Nanobody mutations against a Streptomyces AAA+ ATPase domain

The target is an ORC1/DEAH AAA+ ATPase domain-containing protein from Streptomyces.

Target sequence: MIEKLQAHYGFERMPFGRNLAPGMLHRHDSHNQAVARISWCIAERSIGVVTGEVGAGKTVSVRTCLDALDPSKYSVVYIPNPMIGVRGIHEVIVNTFGQTPSHLGSRLTVQTGKVLLAEREERGRTPVLVIDEAHLMSYEQLESIRMLTNQGMDQDSPLSCLLVGQPTLRRTMKLAVLAALEQRTALRYTMPGMTSTETTSYVAHHLKIAGRPDQLFTEDALTLIHTTSRGYPRARSTTSPSKPSSPPSPPARTSSTRPPPARP

Starting nanobody, numbered sequentially: EVQLQASGGGLVQAGGSLRLSCAASRSDSSITFMGWYRQAPGKQRELVASIWNDGDTFYPDSVKGRFAISRDNAENTVYLQMNSLKPEDTAVYYCNTLTLNIDVFWGQGTQVTVSS

A model of the two together, with the target as the first chain:
């Protein structure tokens, strides 16, 4: 059962068993390697940077780690998008731990540090700050993260921090203005994306196992899977039920269409 | 549960070498990371080498070029080759491992003493 030509709908039960296509073994292994690194970063209370193209599985790997955390030992602060400014990050932290953020910025910064230390020292839980879309963070936000891990003391950092984003984040962090943050970053991991060849191998392998030789369906499946694995922005705009759904994305390449809700 | 057995410490003259080993119990294809840490008296434990199950390694600047970590997957054993030892390398050395479910397991320490 290729449960899952409809699998772009029912991705909940993806078959990651023993019979993965050769190309997909690398993606499964990449997920495991990402989970391992993220887990280590959390246990070490370090700053970690995980990057990859949209669709590389960054969010899945992060959620796997966060879902595995013991809530008696770890307290997660998840920021899905950093477009809330420097103050916004502090407010989310303070609110998450049950306090009202101070109206004064200098007092808020001190308050944030105290809240993080109290979570560890009084409740025995390590704060885990996860910022997704971190490639959108300003230099000021990135510097604010560094300052939270260095509250003027050379003791253990009070939190674990994961910055998750697109590959431009790594280039930004190499800028001289962020050298101190780069020095404090213990984890740097880049998740590979699936190539067009890996997508082709995956679909061909599963169709062969299912006893379905090459057909036009195979080409359409390759296009849907490849577009999904790359997180193609044009596919995002095609999910609107506006008039343009009838000229679907031009098949400039058979592999560039995001999987819509199928019309089986 | 993973059990770790560390060995190979001892007394050595400055400039000498030691090789530490750390054997993991037989349970663990789930082991994704193995690391060596050290702790000198009155100081915090610090990472001195690590290796991932894909072979990626890391060393802090204080030991880079002098220490080498390696892994024998068939024996579930990690080694730390320590060369050009200095008195400041004197510490208790610990190995640890991390599993996919974020459990950290530590071995017993092994003393390394570097005399000047």
């Amino acid at each position: 059962m290729i449960e899952k030509l409809q699998a772009h709908y029912g991705f909940e039960r993806m078959p990651f068993g023993r019979n993965l296509a050769p190309g997909m073994l690398h993606r499964h292994d990449s997920h495991n390697q990402a989970v391992a690194r993220i887990s280590w970063c959390i246990a070490e209370r370090s700053i970690g940077v995980v990057t990859g193209e949209v669709g590389a599985g960054k969010t899945v790997s992060v959620r796997t780690c966060l879902d595995a955390l013991d809530p008696s030992k770890y307290s997660v602060v998840y920021i899905p998008n950093p477009m809330i400014g420097v103050r916004g990050i502090h407010e989310v932290i303070v609110n998450t731990f049950g306090q009202t953020p101070s109206h004064l910025g200098s007092r808020l910064t001190v308050q944030t540090g105290k809240v993080l230390l109290a979570e560890r020292e009084e409740r025995g839980r390590t704060p885990v700050l996860v910022i997704d879309e971190a490639h959108l963070m300003s230099y000021e936000q990135l510097e604010s993260i560094r300052m939270l891990t260095n509250q003027g003391m050379d003791q253990d950092s009070p939190l674990s921090c994961l910055l998750v984003g697109q590959p431009t984040l790594r280039r930004t962090m190499k800028l001289a203005v962020l050298a101190a943050l780069e020095q404090r970053t213990a984890l740097r991991y880049t998740m590979p994306g699936m190539t067009s060849t890996e997508t082709t191998s995956y679909v061909a392998h599963h169709l062969k196992i299912a006893g379905r030789p090459d057909q036009l369906f195979t080409e359409d499946a390759l296009t849907l899977i490849h577009t999904t694995s790359r997180g193609y922005p044009r596919a995002r705009s095609t999910t609107s039920p506006s008039k343009p759904s009838s000229p679907p994305s031009p098949p400039a390449r058979t592999s560039s269409t995001r999987p819509p809700p199928a019309r089986p | 549960e993973v059990q770790l057995q560390a060995s190979g410490g001892g007394l050595v003259q400055a400039g000498g070498s030691l090789r530490l080993s750390c054997a993991a119990s037989r349970s663990d294809s789930s082991i994704t990371f193995m690391g060596w840490y050290r702790q000198a008296p009155g100081k915090q434990r610090e990472l001195v080498a690590s290796i991932w199950n894909d072979g990626d390694t890391f060393y802090p600047d204080s030991v880079k070029g002098r220490f080498a970590i390696s892994r024998d997957n068939a024996e579930n054993t990690v080694y730390l080759q320590m060369n050009s030892l200095k008195p400041e390398d004197t510490a208790v050395y610990y190995c640890n491992t991390l599993t996919l479910n974020i459990d950290v397991f530590w071995g017993q320490g092994t003393q390394v003493t570097v005399s000047s």

All structures and effects on binding described here are computed, not measured.

Step 1. The CDR2 mutation p.Asn53His is predicted to be damaging. Binder Asn53 hydrogen-bonds to target Gln33, whereas the histidine variant cannot be placed reliably on the target. A rigid ring may be unable to reproduce the small amide's bonding geometry. The starting design remains the parent sequence.

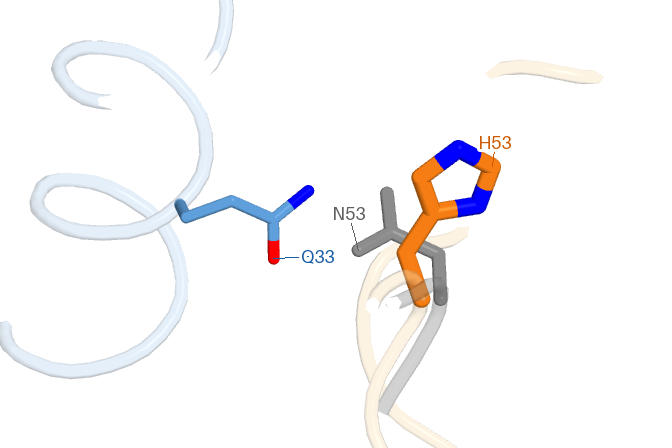
Overlay of p.Asn53His at target Gln33, with the old side chain gray, the new one orange and the target blue. Throughout, dashed lines are the polar contacts of just the one model drawn; some don't hold up in repeat predictions, and the text doesn't count them.

Step 2. At the same position, p.Asn53Leu is also predicted to be damaging, and its binding mode is uncertain. Leucine is close to asparagine in size, but its side chain cannot hydrogen-bond to target Gln33, which suggests that polarity matters here. Asn53 stays.

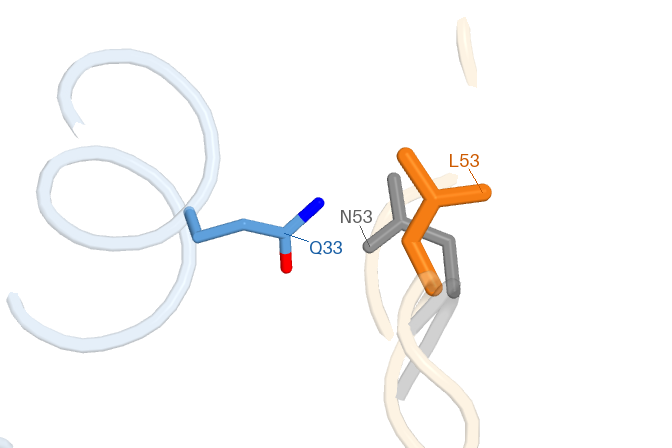
Overlay of p.Asn53Leu at target Gln33.

Step 3. For p.Phe33Leu, in CDR1, the predicted effect is damaging. Binder Phe33 rests against target Trp40, and no dependable complex emerges with leucine. Hydrophobicity alone appears insufficient, perhaps because a branched side chain fits the indole less well than a flat ring does. The mutation is discarded.

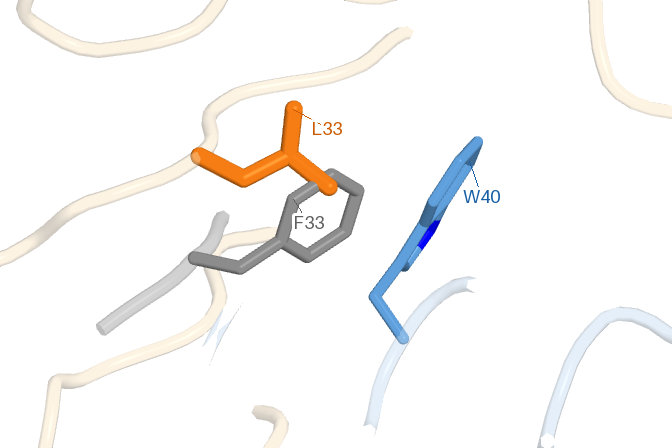
The p.Phe33Leu site with target Trp40.

Step 4. In CDR3, p.Leu100His is predicted to be tolerated. Binder Leu100 only grazes target Val35 and Ser39, and histidine makes no lasting contact as the nanobody shifts. This peripheral side chain probably contributes little in either form, and the parent sequence is unchanged.

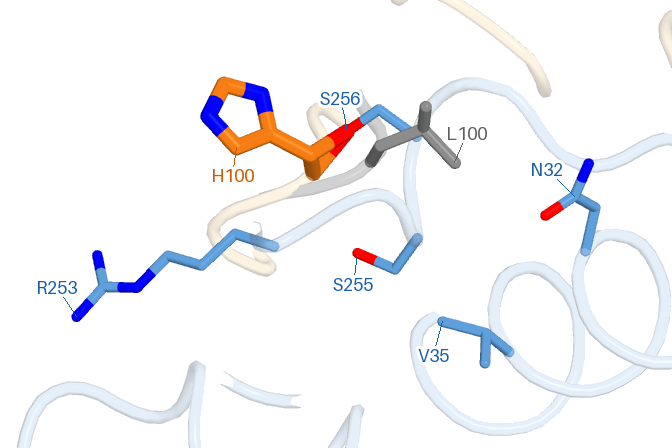
The p.Leu100His site with target Asn32, Val35, Arg253, Ser255 and Ser256.

Step 5. The mutation p.Phe33Trp is predicted to be severely damaging. Although it preserves aromatic character, the binder's packing against target Trp40 gives way to an unresolved binding mode. The larger ring system may not fit the space that phenylalanine occupies, and Phe33 is retained.

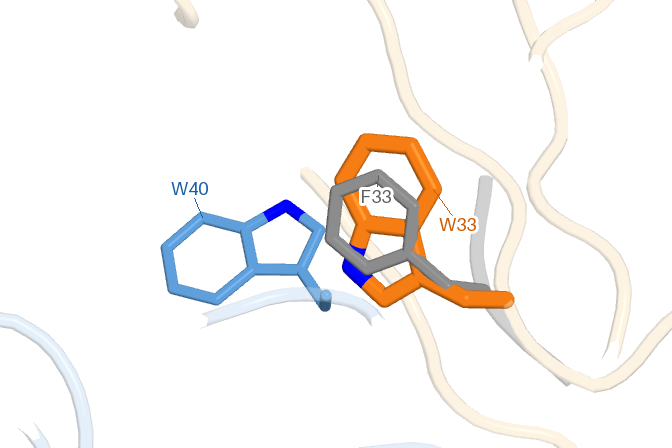
The p.Phe33Trp site with target Trp40.

Step 6. The CDR2 mutation p.Asp54Asn is predicted to be advantageous. Binder Asp54 lies against target Gln33 and forms a salt bridge with target Arg37. In a shifted complex, Asn54 gives up that bridge, keeps the packing and adds a hydrogen bond to Gln33. An amide can both donate and accept hydrogen bonds, which may suit glutamine better, while binder Asp56 remains available to balance the arginine's charge. This variant becomes the parent sequence.

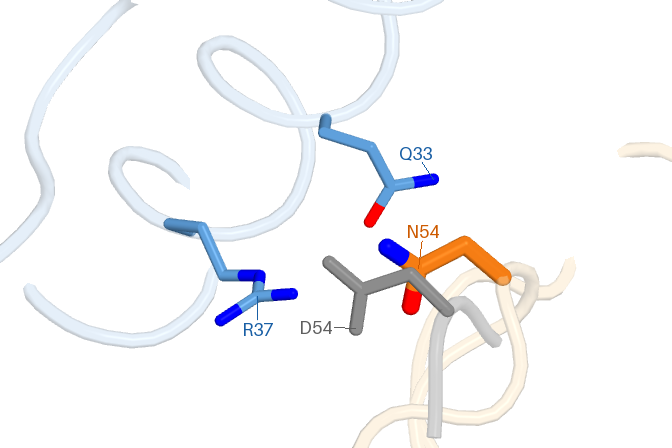
The p.Asp54Asn site with target Gln33 and Arg37.

Step 7. On this background, p.Phe33Thr is predicted to be damaging. Like phenylalanine, threonine contacts target Trp40, but the nanobody moves. Binder Ser50 gains a hydrogen bond to Trp40, binder Phe58 packs against it, and binder Leu98 reaches target Ala43. These additions apparently fail to compensate for the missing ring. Phe33 stays, its size and shape seemingly a better match than leucine, tryptophan or threonine.

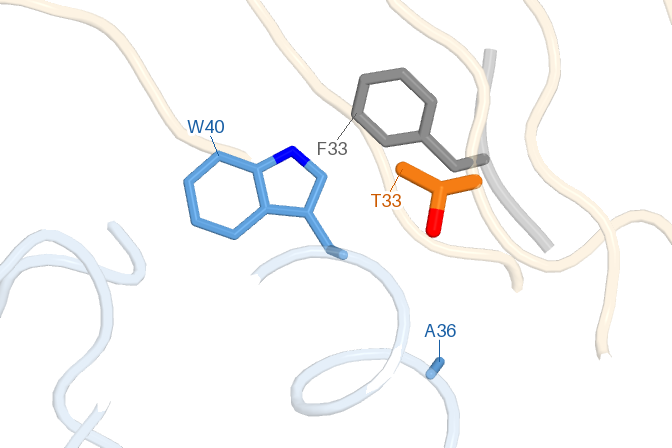
The p.Phe33Thr site with target Ala36 and Trp40.

Step 8. With p.Trp52Phe, in CDR2, the prediction is a tolerated change. Both rings cover target Ala36, Arg37 and Trp40, suggesting that a smaller aromatic surface suffices. As the complex adjusts, binder Asn53 loses its hydrogen bond to target Gln33, while backbone hydrogen bonds form from binder Arg45 to target Thr257 and from binder Ile102 to target Tyr74. With no net benefit, the parent sequence keeps Trp52.

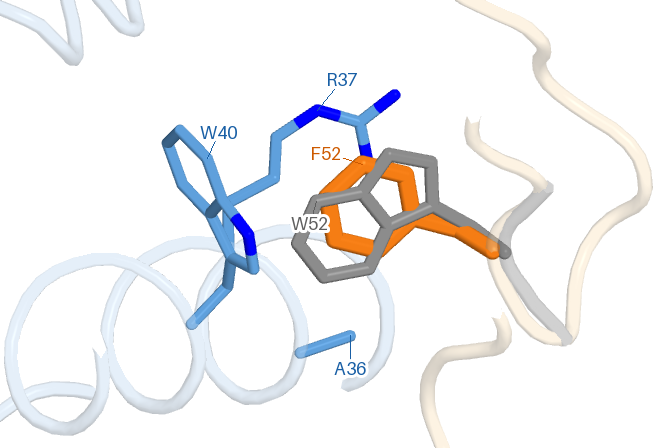
Overlay of p.Trp52Phe at target Ala36, Arg37 and Trp40.

Step 9. Also in CDR2, p.Asp56Glu is predicted to be tolerated. Aspartate and glutamate each form a salt bridge with target Arg37, although the nanobody repositions. The charge pair seems able to accommodate an extra methylene without profiting from it, and Asp56 is kept.

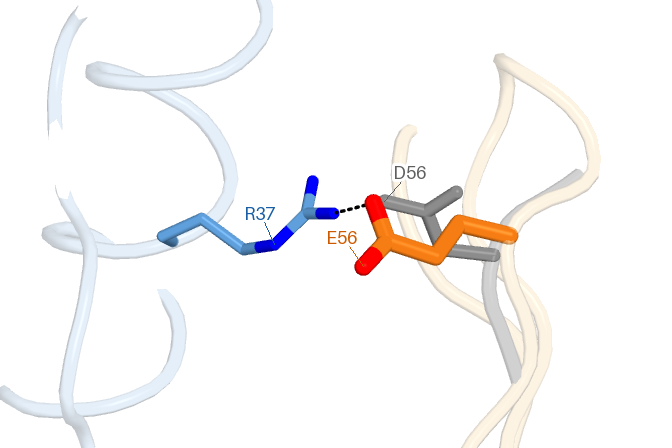
The p.Asp56Glu site with target Arg37.

Step 10. The effect of p.Asn53Thr is predicted to be tolerated, with no appreciable gain or loss. Threonine preserves asparagine's hydrogen bond to target Gln33 despite a shift in the complex. Alongside the histidine and leucine results, this points to a preference for a compact polar side chain. The parent sequence is unchanged.

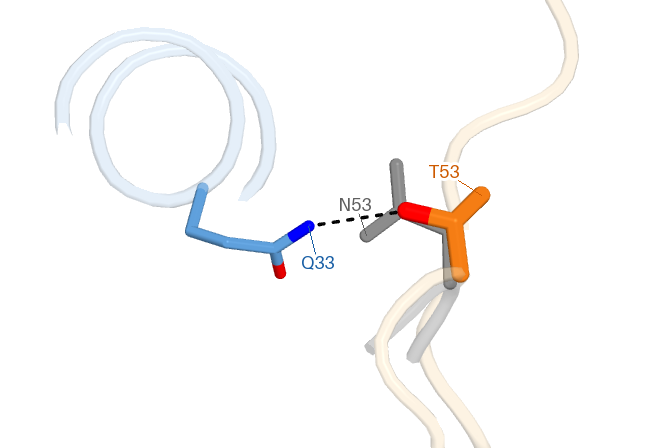
The p.Asn53Thr site with target Gln33.

Step 11. The mutation p.Trp52Ile is predicted to be severely damaging. Binder Trp52 spans target Ala36, Arg37 and Trp40, but the isoleucine variant has no well-defined position on the target. Since phenylalanine is tolerated, the likely requirement is a broad, flat ring, which β-branched isoleucine lacks. Trp52 remains.

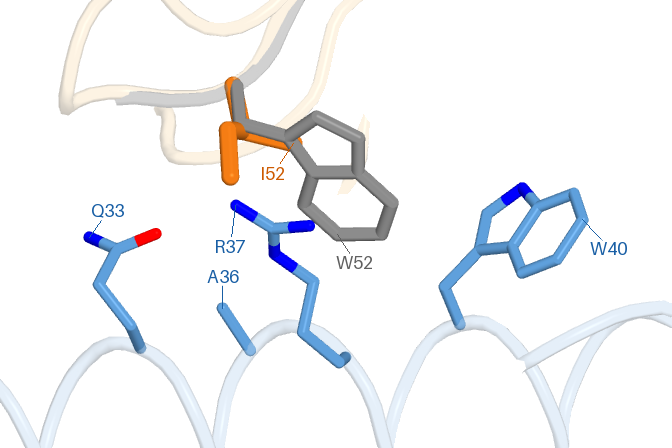
Overlay of p.Trp52Ile at target Gln33, Ala36, Arg37 and Trp40.

Step 12. Introduced now beside Asn54, p.Asn53His is again predicted to be damaging. Here the nanobody adopts a shifted position, in which histidine neither keeps the hydrogen bond to target Gln33 nor finds another stable partner. The neighboring amide does not appear to make the ring acceptable, and the mutation is dropped.

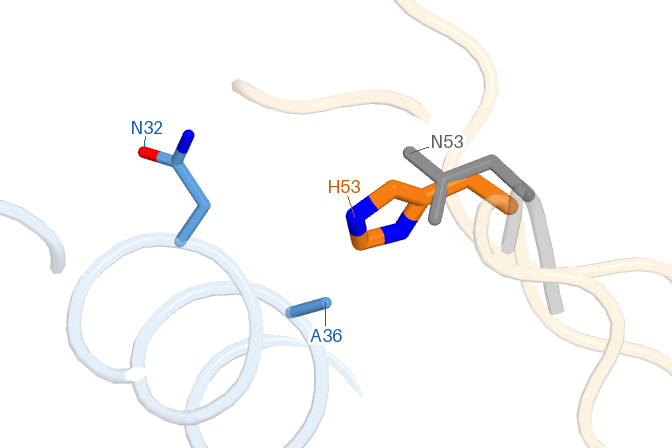
Overlay of p.Asn53His at target Asn32 and Ala36.

Step 13. For p.Asp56Thr, the predicted effect is severely damaging. Neutral threonine cannot reproduce the salt bridge to target Arg37, and no trustworthy complex is obtained. Given that glutamate is tolerated, negative charge appears to be the key property, perhaps especially so once binder position 54 is neutral. Asp56 stays.

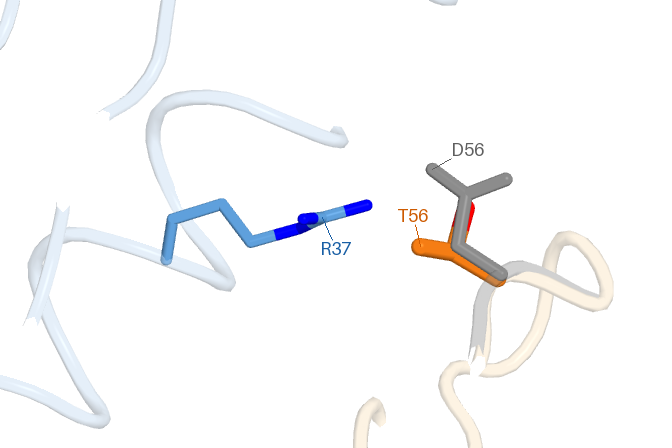
Overlay of p.Asp56Thr at target Arg37.

Step 14. The CDR3 mutation p.Val104Phe is predicted to be advantageous. Binder Val104 only brushes target Ala43, whereas phenylalanine lies against target Trp40, Ala43 and Glu44. The nanobody shifts, and binder Ile102 gains a backbone hydrogen bond to target Tyr74. The larger ring plausibly buries surface beyond valine's reach. This variant becomes the parent sequence.

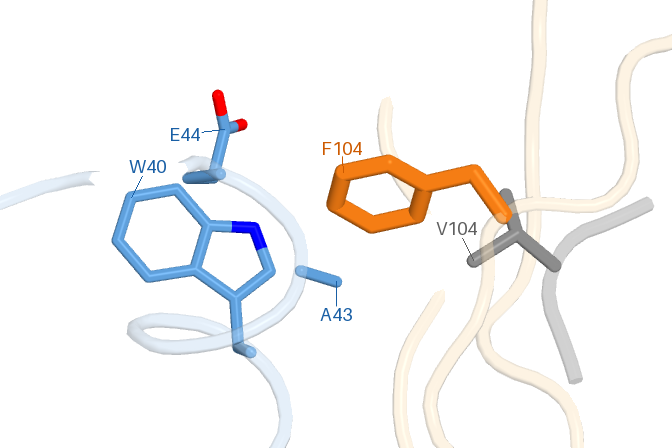
Overlay of p.Val104Phe at target Trp40, Ala43 and Glu44.

The best design overall carries p.Asp54Asn and p.Val104Phe. It has a confidently modelled interface and is predicted to bind much better than the starting nanobody.

Final sequence: EVQLQASGGGLVQAGGSLRLSCAASRSDSSITFMGWYRQAPGKQRELVASIWNNGDTFYPDSVKGRFAISRDNAENTVYLQMNSLKPEDTAVYYCNTLTLNIDFFWGQGTQVTVSS

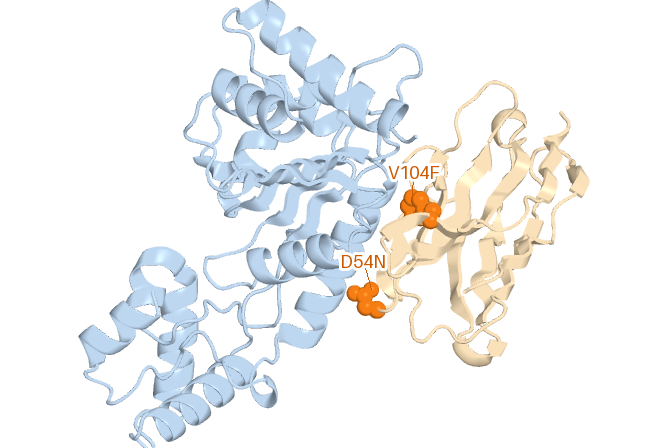
The final complex, with the target pale blue, the binder pale orange and the p.Asp54Asn and p.Val104Phe side chains as orange spheres.

The predictions favor a binder that surrounds Trp40, on the target's helical face, with well-fitted aromatic rings: phenylalanine at binder positions 33 and 104, and tryptophan or phenylalanine at 52. They also favor an acidic residue at 56 for target Arg37 and compact, neutral polar residues for target Gln33, namely asparagine or threonine at 53 and asparagine at 54.

Further modelled contacts come from positions that are not varied here. Binder Leu98 lies against target Ser39 and Trp40, and binder Ile102 against target Ser39, Ile42, Cys65, Ala68 and Leu69, with its backbone bonded to the strand residue Tyr74. Binder Asp103 pairs with target Lys73. In the framework, binder Tyr37 hydrogen-bonds to target Trp40 and Glu44, and binder Gln44 to the backbone of target Asp154.

The predictions argue against shrinking or enlarging binder Phe33, removing the ring at 52, placing histidine or leucine at 53, and losing the negative charge at 56.